# Nanobody substitutions against an archaeal tryptophan repeat gene family protein

The target is a tryptophan repeat gene family protein from an archaeon.

Target sequence: MKFNYKTSMSENFIRENHDKVNWDLICMYQKLSEEFIREFQDKVEWLSVSKFQTLSEVFIREFTNRVKWDRISCYQKLSEEFIREFQDKVDWYYISKYQKLSKDFKIK

Starting nanobody, numbered sequentially along the chain: QVQLQESGGGLVQAGDSLRLSCAASGRGFSEMTMGWFRQAPGKEREFVAASDWKNLYADSVKGRFTISRNNAKNTVYLQMNSLKPEDTAVYYCVALAYIFDSGGGGGGFEEYWGQGTQVTVSS

Predicted complex (target, then binder):
Amino acid sequence: MKFNYKTSMSENFIRENHDKVNWDLICMYQKLSEEFIREFQDKVEWLSVSKFQTLSEVFIREFTNRVKWDRISCYQKLSEEFIREFQDKVDWYYISKYQKLSKDFKIK
Amino acid sequence: QVQLQESGGGLVQAGDSLRLSCAASGRGFSEMTMGWFRQAPGKEREFVAASDWKNLYADSVKGRFTISRNNAKNTVYLQMNSLKPEDTAVYYCVALAYIFDSGGGGGGFEEYWGQGTQVTVSS
């Protein structure tokens, strides 16, 4: 069966076909809820999730060892408190370039 | 704003090769996800190939088509070998470009399409 990855696919449709879809293309072209990503955490492509999907800090904290931190640092909106908490994980080049940091931001 | 311009389409015989090119305008080409989709008459648009951190292919073109890019020239290519009549379609270049929020970090991807180039493969 060919899937149309340019037309929005419902999460129920993806779930019904989870063994047939291309998960790289799903993560790249479809908007997925965090609950759905959690359900399929062993099937999703985590670099594509970290880049293309919008992730909350709570979700990133839950999947610290799955997410790709250079992509998180570049593409996800992170608070200064979160960046400080994960200072040993974030990619500081991308943080300084792409995140909005106050003038006096410091690592403690 | 990203503008995409495809070239290289045409009429060929089954078994022939073609190379499609897509020139992109705008900043950040190296950070864009570049891809190719196609639409045959009376059918929906379908995925062909994408280039990002790795290259992805539809099963129907694996081993015959190769996506590549030249970031210095802001150009993505689709090398199409061993063409079949079933490959007849309009081929579209597609870009996913990250648009940063005005407040920094936490933006979104926007999708840009070229005008398309016709590929016709006769038997």

All structures here are models, so every effect on binding is a prediction rather than a measurement.

## D52T+G104T+G106H

What happens when the starting design, the first template, receives D52T in CDR2 and G104T+G106H in CDR3?

Predicted affinity decreases sharply. Binder D52 forms a salt bridge with target K51 in the template, while both glycines only graze the target. The mutant cannot be placed reliably, so its contacts are unknown. Losing the charge pair or stiffening the loop could be responsible.

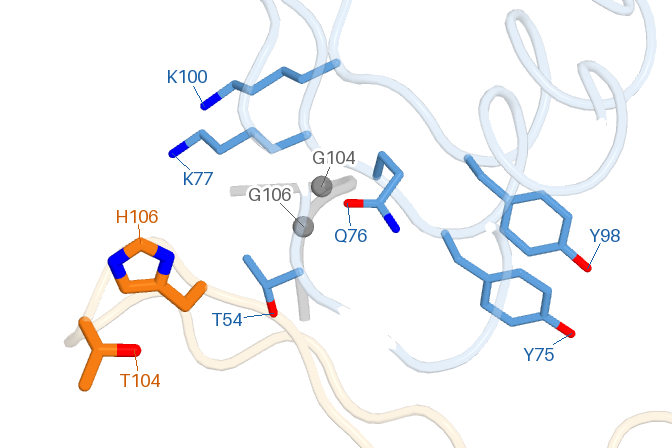
G104T and G106H, with the mutant laid onto the template's pose near target Y75, Q76, K77 and Y98; old side chains are gray, new ones orange and target residues blue. These views use one predicted model apiece and draw its polar contacts as dashes; the text goes by what most predictions agree on, which may be fewer bonds.

## F100R

How does arginine compare with phenylalanine at this CDR3 position?

Predicted affinity is essentially unchanged. Arginine still lies against target Y98, as phenylalanine does, and adds a hydrogen bond to the backbone of target C74. Either side chain seems to serve, and the template stays.

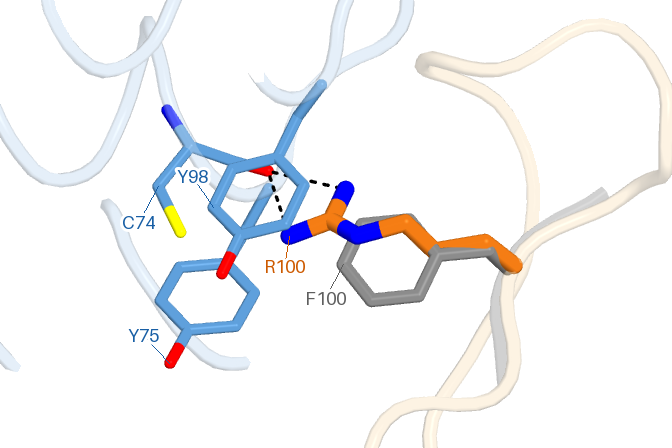
F100R with target C74, Y75 and Y98.

## T33E

What does a negative charge do here in CDR1?

T33E is computed to be unfavorable. Threonine rests against target M28 and F52. Glutamate keeps F52 and forms a salt bridge with target K51, but leaves M28. Burying a charge beside this hydrophobic patch may cost more than the bridge returns.

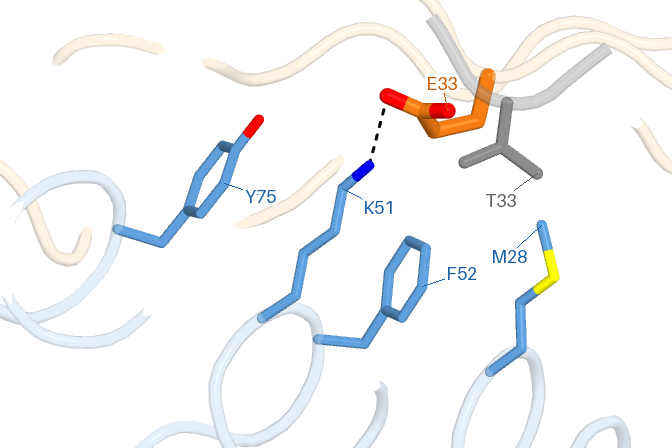
T33E with target M28, K51, F52 and Y75.

## G103H

What comes of a histidine in the glycine run of CDR3?

The computed effect is neutral. Glycine just brushes target K100, and histidine finds no lasting partner. The backbone hydrogen bond from binder G105 to target Y98 disappears at no evident cost.

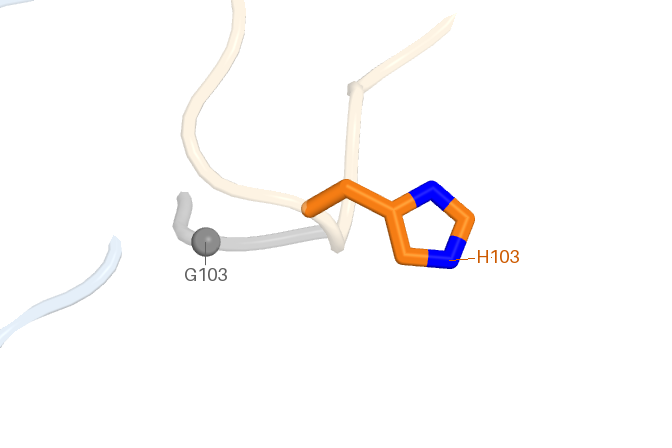
G103H, with the template laid onto the mutant's pose.

## L96Y+G103S+G104S

How does CDR3 respond to a tyrosine and two serines?

Predicted affinity holds about level. Binder L96 touches target Y29 and F52, whereas tyrosine keeps only F52, and the serines stay as peripheral as the glycines. Binder T33 loses target F52 and the G105 backbone bond goes, yet the combination is tolerated.

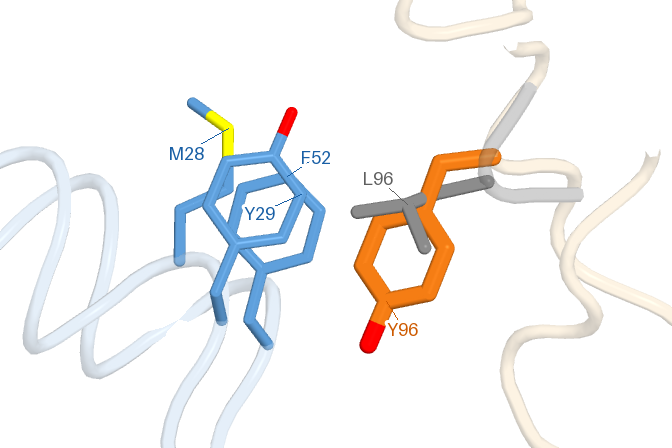
L96Y with target M28, Y29 and F52.

## F109A

What follows from trimming this CDR3 ring to a methyl group?

Predicted affinity decreases. Binder F109 nestles against target K51, F52 and Y75, while alanine makes no stable contact. Binder Y98 also loses its hydrogen bond to the target Y75 backbone. Nearby residues pick up contacts, but apparently cannot replace the ring.

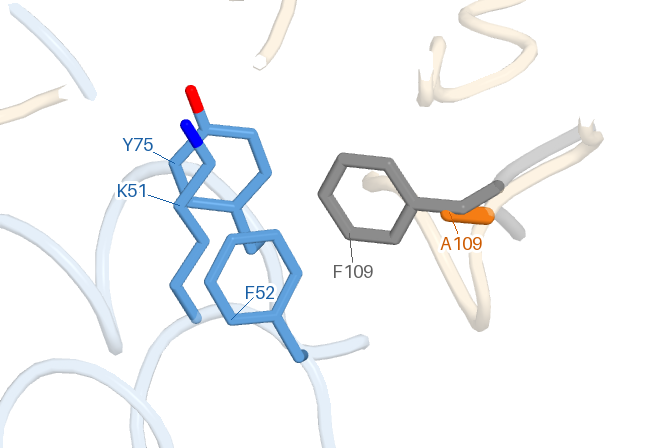
F109A with target K51, F52 and Y75.

## G106N

Does asparagine at this CDR3 position make a difference?

Predicted affinity hardly moves. Glycine skims target Y75, Q76 and K77, and asparagine skims only K77, so neither offers much to the interface.

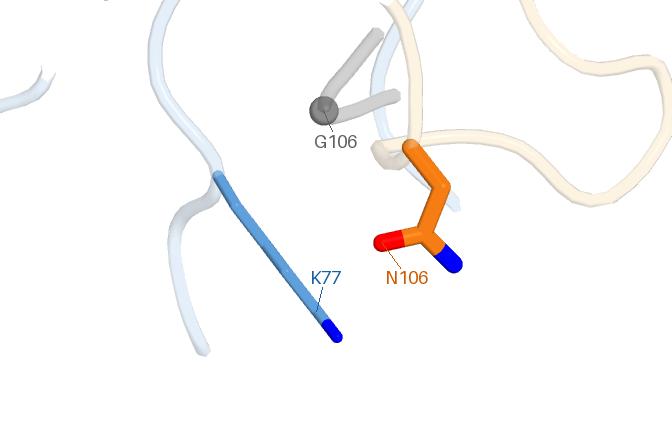
G106N near target K77, with the template laid onto the mutant's pose.

## G103S

What does this CDR3 serine do by itself?

G103S is computed to be neutral. Like glycine, serine makes only glancing contact with target K100, which suggests a permissive position at the rim.

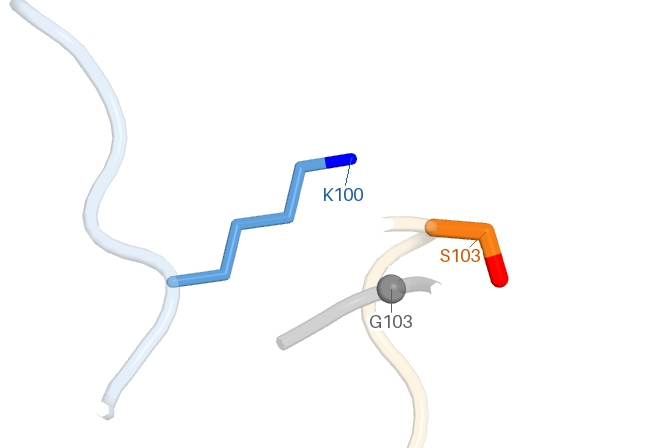
G103S with target K100.

## K54Y+Y98W+G103W

How do three large aromatics fare across CDR2 and CDR3?

Together they are computed to be unfavorable. Binder Y54 trades lysine's salt bridge with target D24 for hydrogen bonds to D24 and S48, plus packing on D24, E45 and L47. Binder W98 stays against target Y75 without the hydrogen bond to its backbone, and W103 scarcely reaches the target. Binder F47 and W53 lose contact with target Y29 and E45, respectively. No single substitution can be blamed.

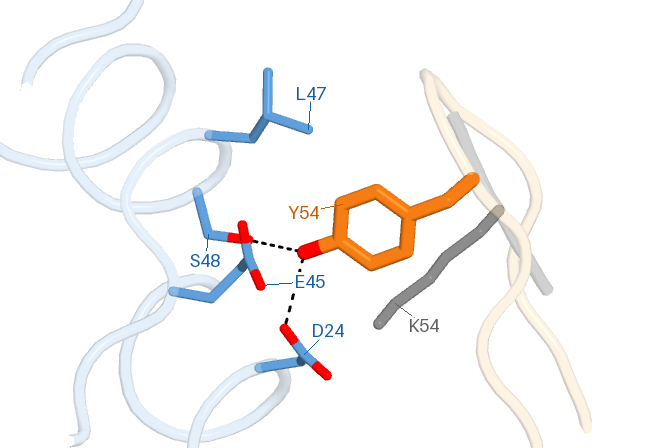
K54Y with target D24, E45, L47 and S48.

## A50R

What happens when a small CDR2 residue becomes long and charged?

Predicted affinity decreases. Alanine lightly touches target M28 and Y29; arginine presses against M28 and forms a salt bridge with target D24. However, binder F47 and L96 both lose target Y29, suggesting that the added bulk disturbs the hydrophobic core.

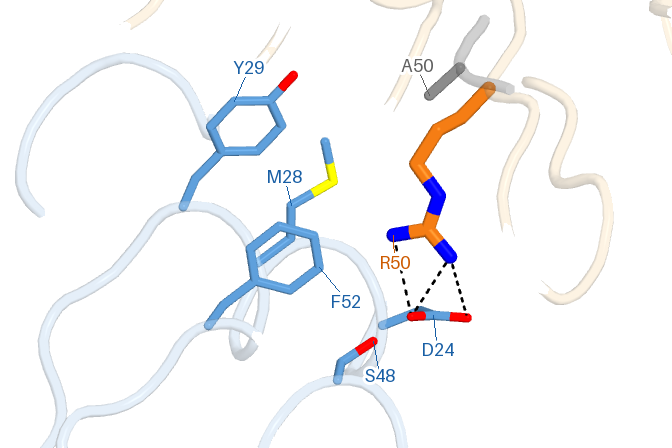
A50R with target D24, M28, Y29, S48 and F52.

## F100Q+G104R+G106K

What do three long polar side chains bring to CDR3?

They leave predicted affinity about where it was. Binder Q100 hydrogen-bonds to the backbone of target Y98 in place of phenylalanine's packing. Of the former glycines, both marginal, R104 has no consistent partner and K106 leans on target T54. The starting design remains the template.

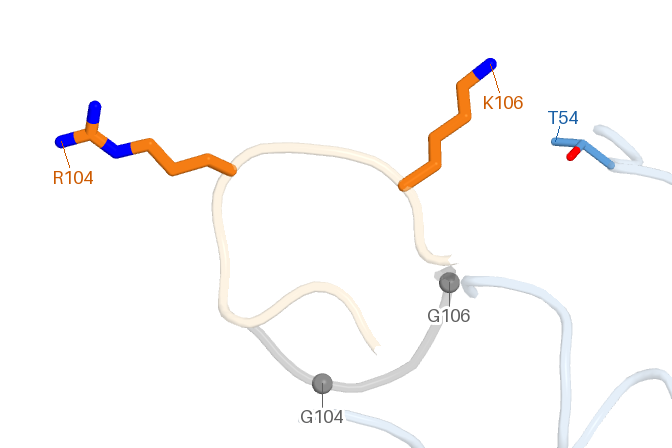
G104R and G106K near target T54, with the template laid onto the mutant's pose.

## W53Y+L56F+F100R

What is the effect of pairing W53Y+L56F in CDR2 with F100R in CDR3?

Predicted affinity increases, and this mutant becomes the template. Binder W53 packs against target E45 and L47; tyrosine keeps L47 and both touches and hydrogen-bonds to target D24. Binder F56 extends leucine's contact with D24 to target L25 and M28, though binder K54 loses its salt bridge to D24. Binder R100 again bonds to the target C74 backbone. Since F100R alone is neutral, the CDR2 pair probably matters most, but its members are not tested separately.

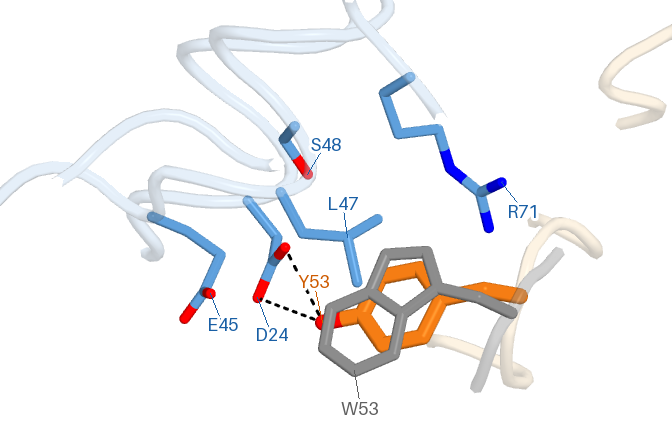
W53Y with target D24, E45, L47, S48 and R71.

## Y98F

What results from removing this CDR3 hydroxyl?

Y98F is computed to be favorable and is carried into the template. The ring stays against target Y75 but gives up the hydrogen bond to its backbone, while binder F47 gains contact with target Y5. That bond may not have repaid the cost of stripping water from the hydroxyl.

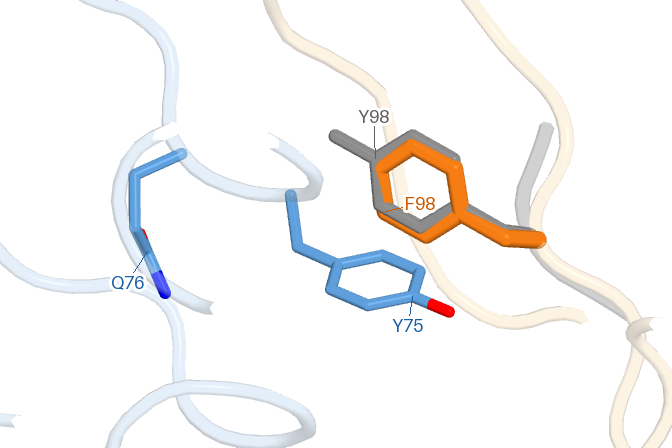
Y98F with target Y75 and Q76.

## F56Y

And what about adding a hydroxyl to this CDR2 ring?

Predicted affinity decreases. Tyrosine covers target D24, L25 and M28 just as phenylalanine does, but its hydroxyl finds no hydrogen bond with the target. Binder K54 regains its salt bridge, while binder Y53 and L96 lose packing on target D24 and M28, respectively. The site seems to prefer a nonpolar ring.

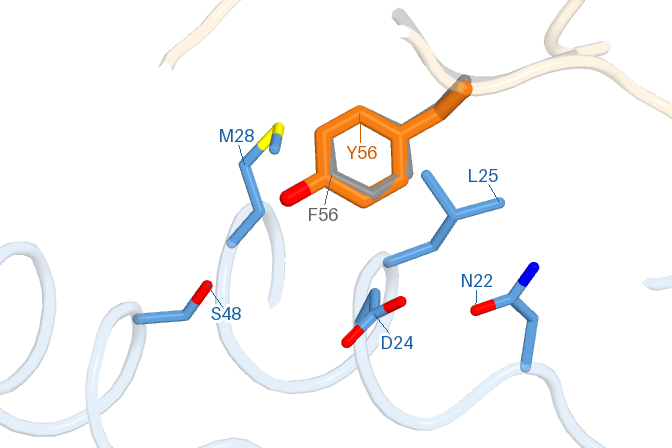
F56Y with target N22, D24, L25, M28 and S48.

## D101Y

How does tyrosine compare with aspartate at this CDR3 position?

The substitution is computed to be unfavorable. Neither residue touches the target consistently, so the contacts do not explain the result.

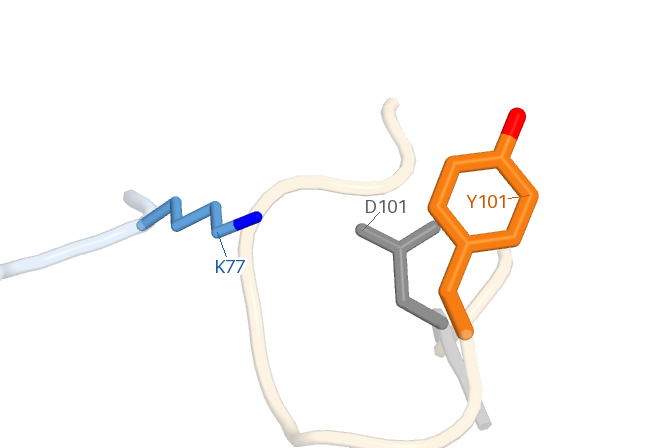
D101Y with target K77.

## Y53K

What does lysine do in place of this CDR2 tyrosine?

Predicted affinity decreases, and the template is kept. Tyrosine's hydrogen bond to target D24 and its packing on D24 and L47 vanish. Lysine instead sits near target R71, where the like charges probably repel.

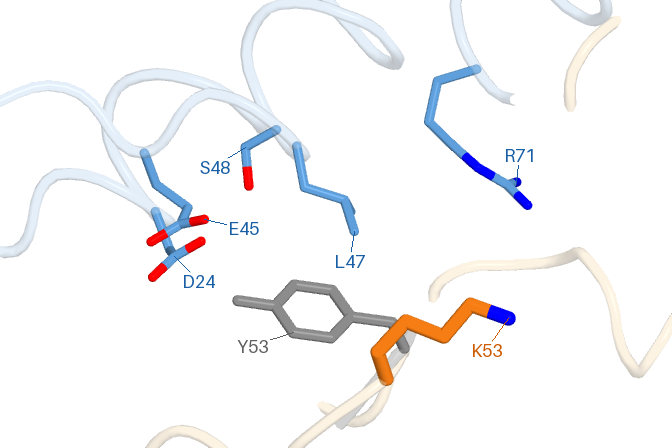
Y53K with target D24, E45, L47, S48 and R71.

## The final design

The best design carries W53Y+L56F+Y98F+F100R. Its predicted affinity is much higher than that of the start, and its modeled interface is moderately confident.

Final sequence: QVQLQESGGGLVQAGDSLRLSCAASGRGFSEMTMGWFRQAPGKEREFVAASDYKNFYADSVKGRFTISRNNAKNTVYLQMNSLKPEDTAVYYCVALAFIRDSGGGGGGFEEYWGQGTQVTVSS

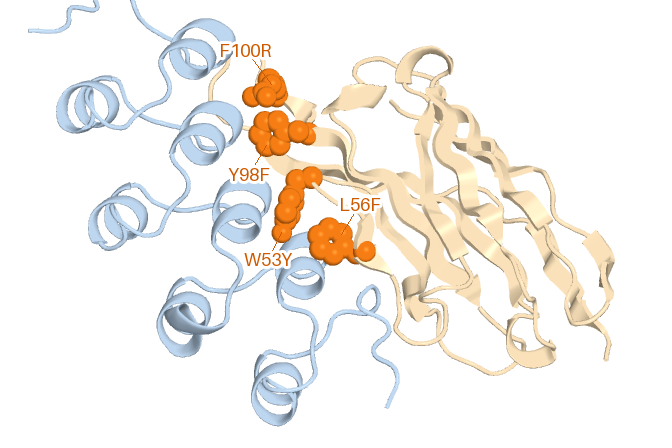
The final complex, with the target pale blue, the binder pale orange and side chains that differ from the start as orange spheres.

## What does this target want from a binder?

The predictions favor hydrophobic cover for target L25, M28, Y29 and F52, supplied by binder T33, F47, F56 and L96. They favor phenylalanine at binder 98 and 109 against target Y75, and a tyrosine at binder 53 that can hydrogen-bond to target D24. Binder E46, D52 and E111 pair with target K2, K51 and K6, respectively, though none is tested alone. Binder positions 100, 103, 104 and 106 tolerate several polar side chains without a predicted gain.

The models argue against charges at binder 33 and 50, even when they form salt bridges, and against a positive charge at binder 53, near target R71. They also disfavor hydroxyls on the rings at binder 56 and 98, alanine at 109 and tyrosine at 101.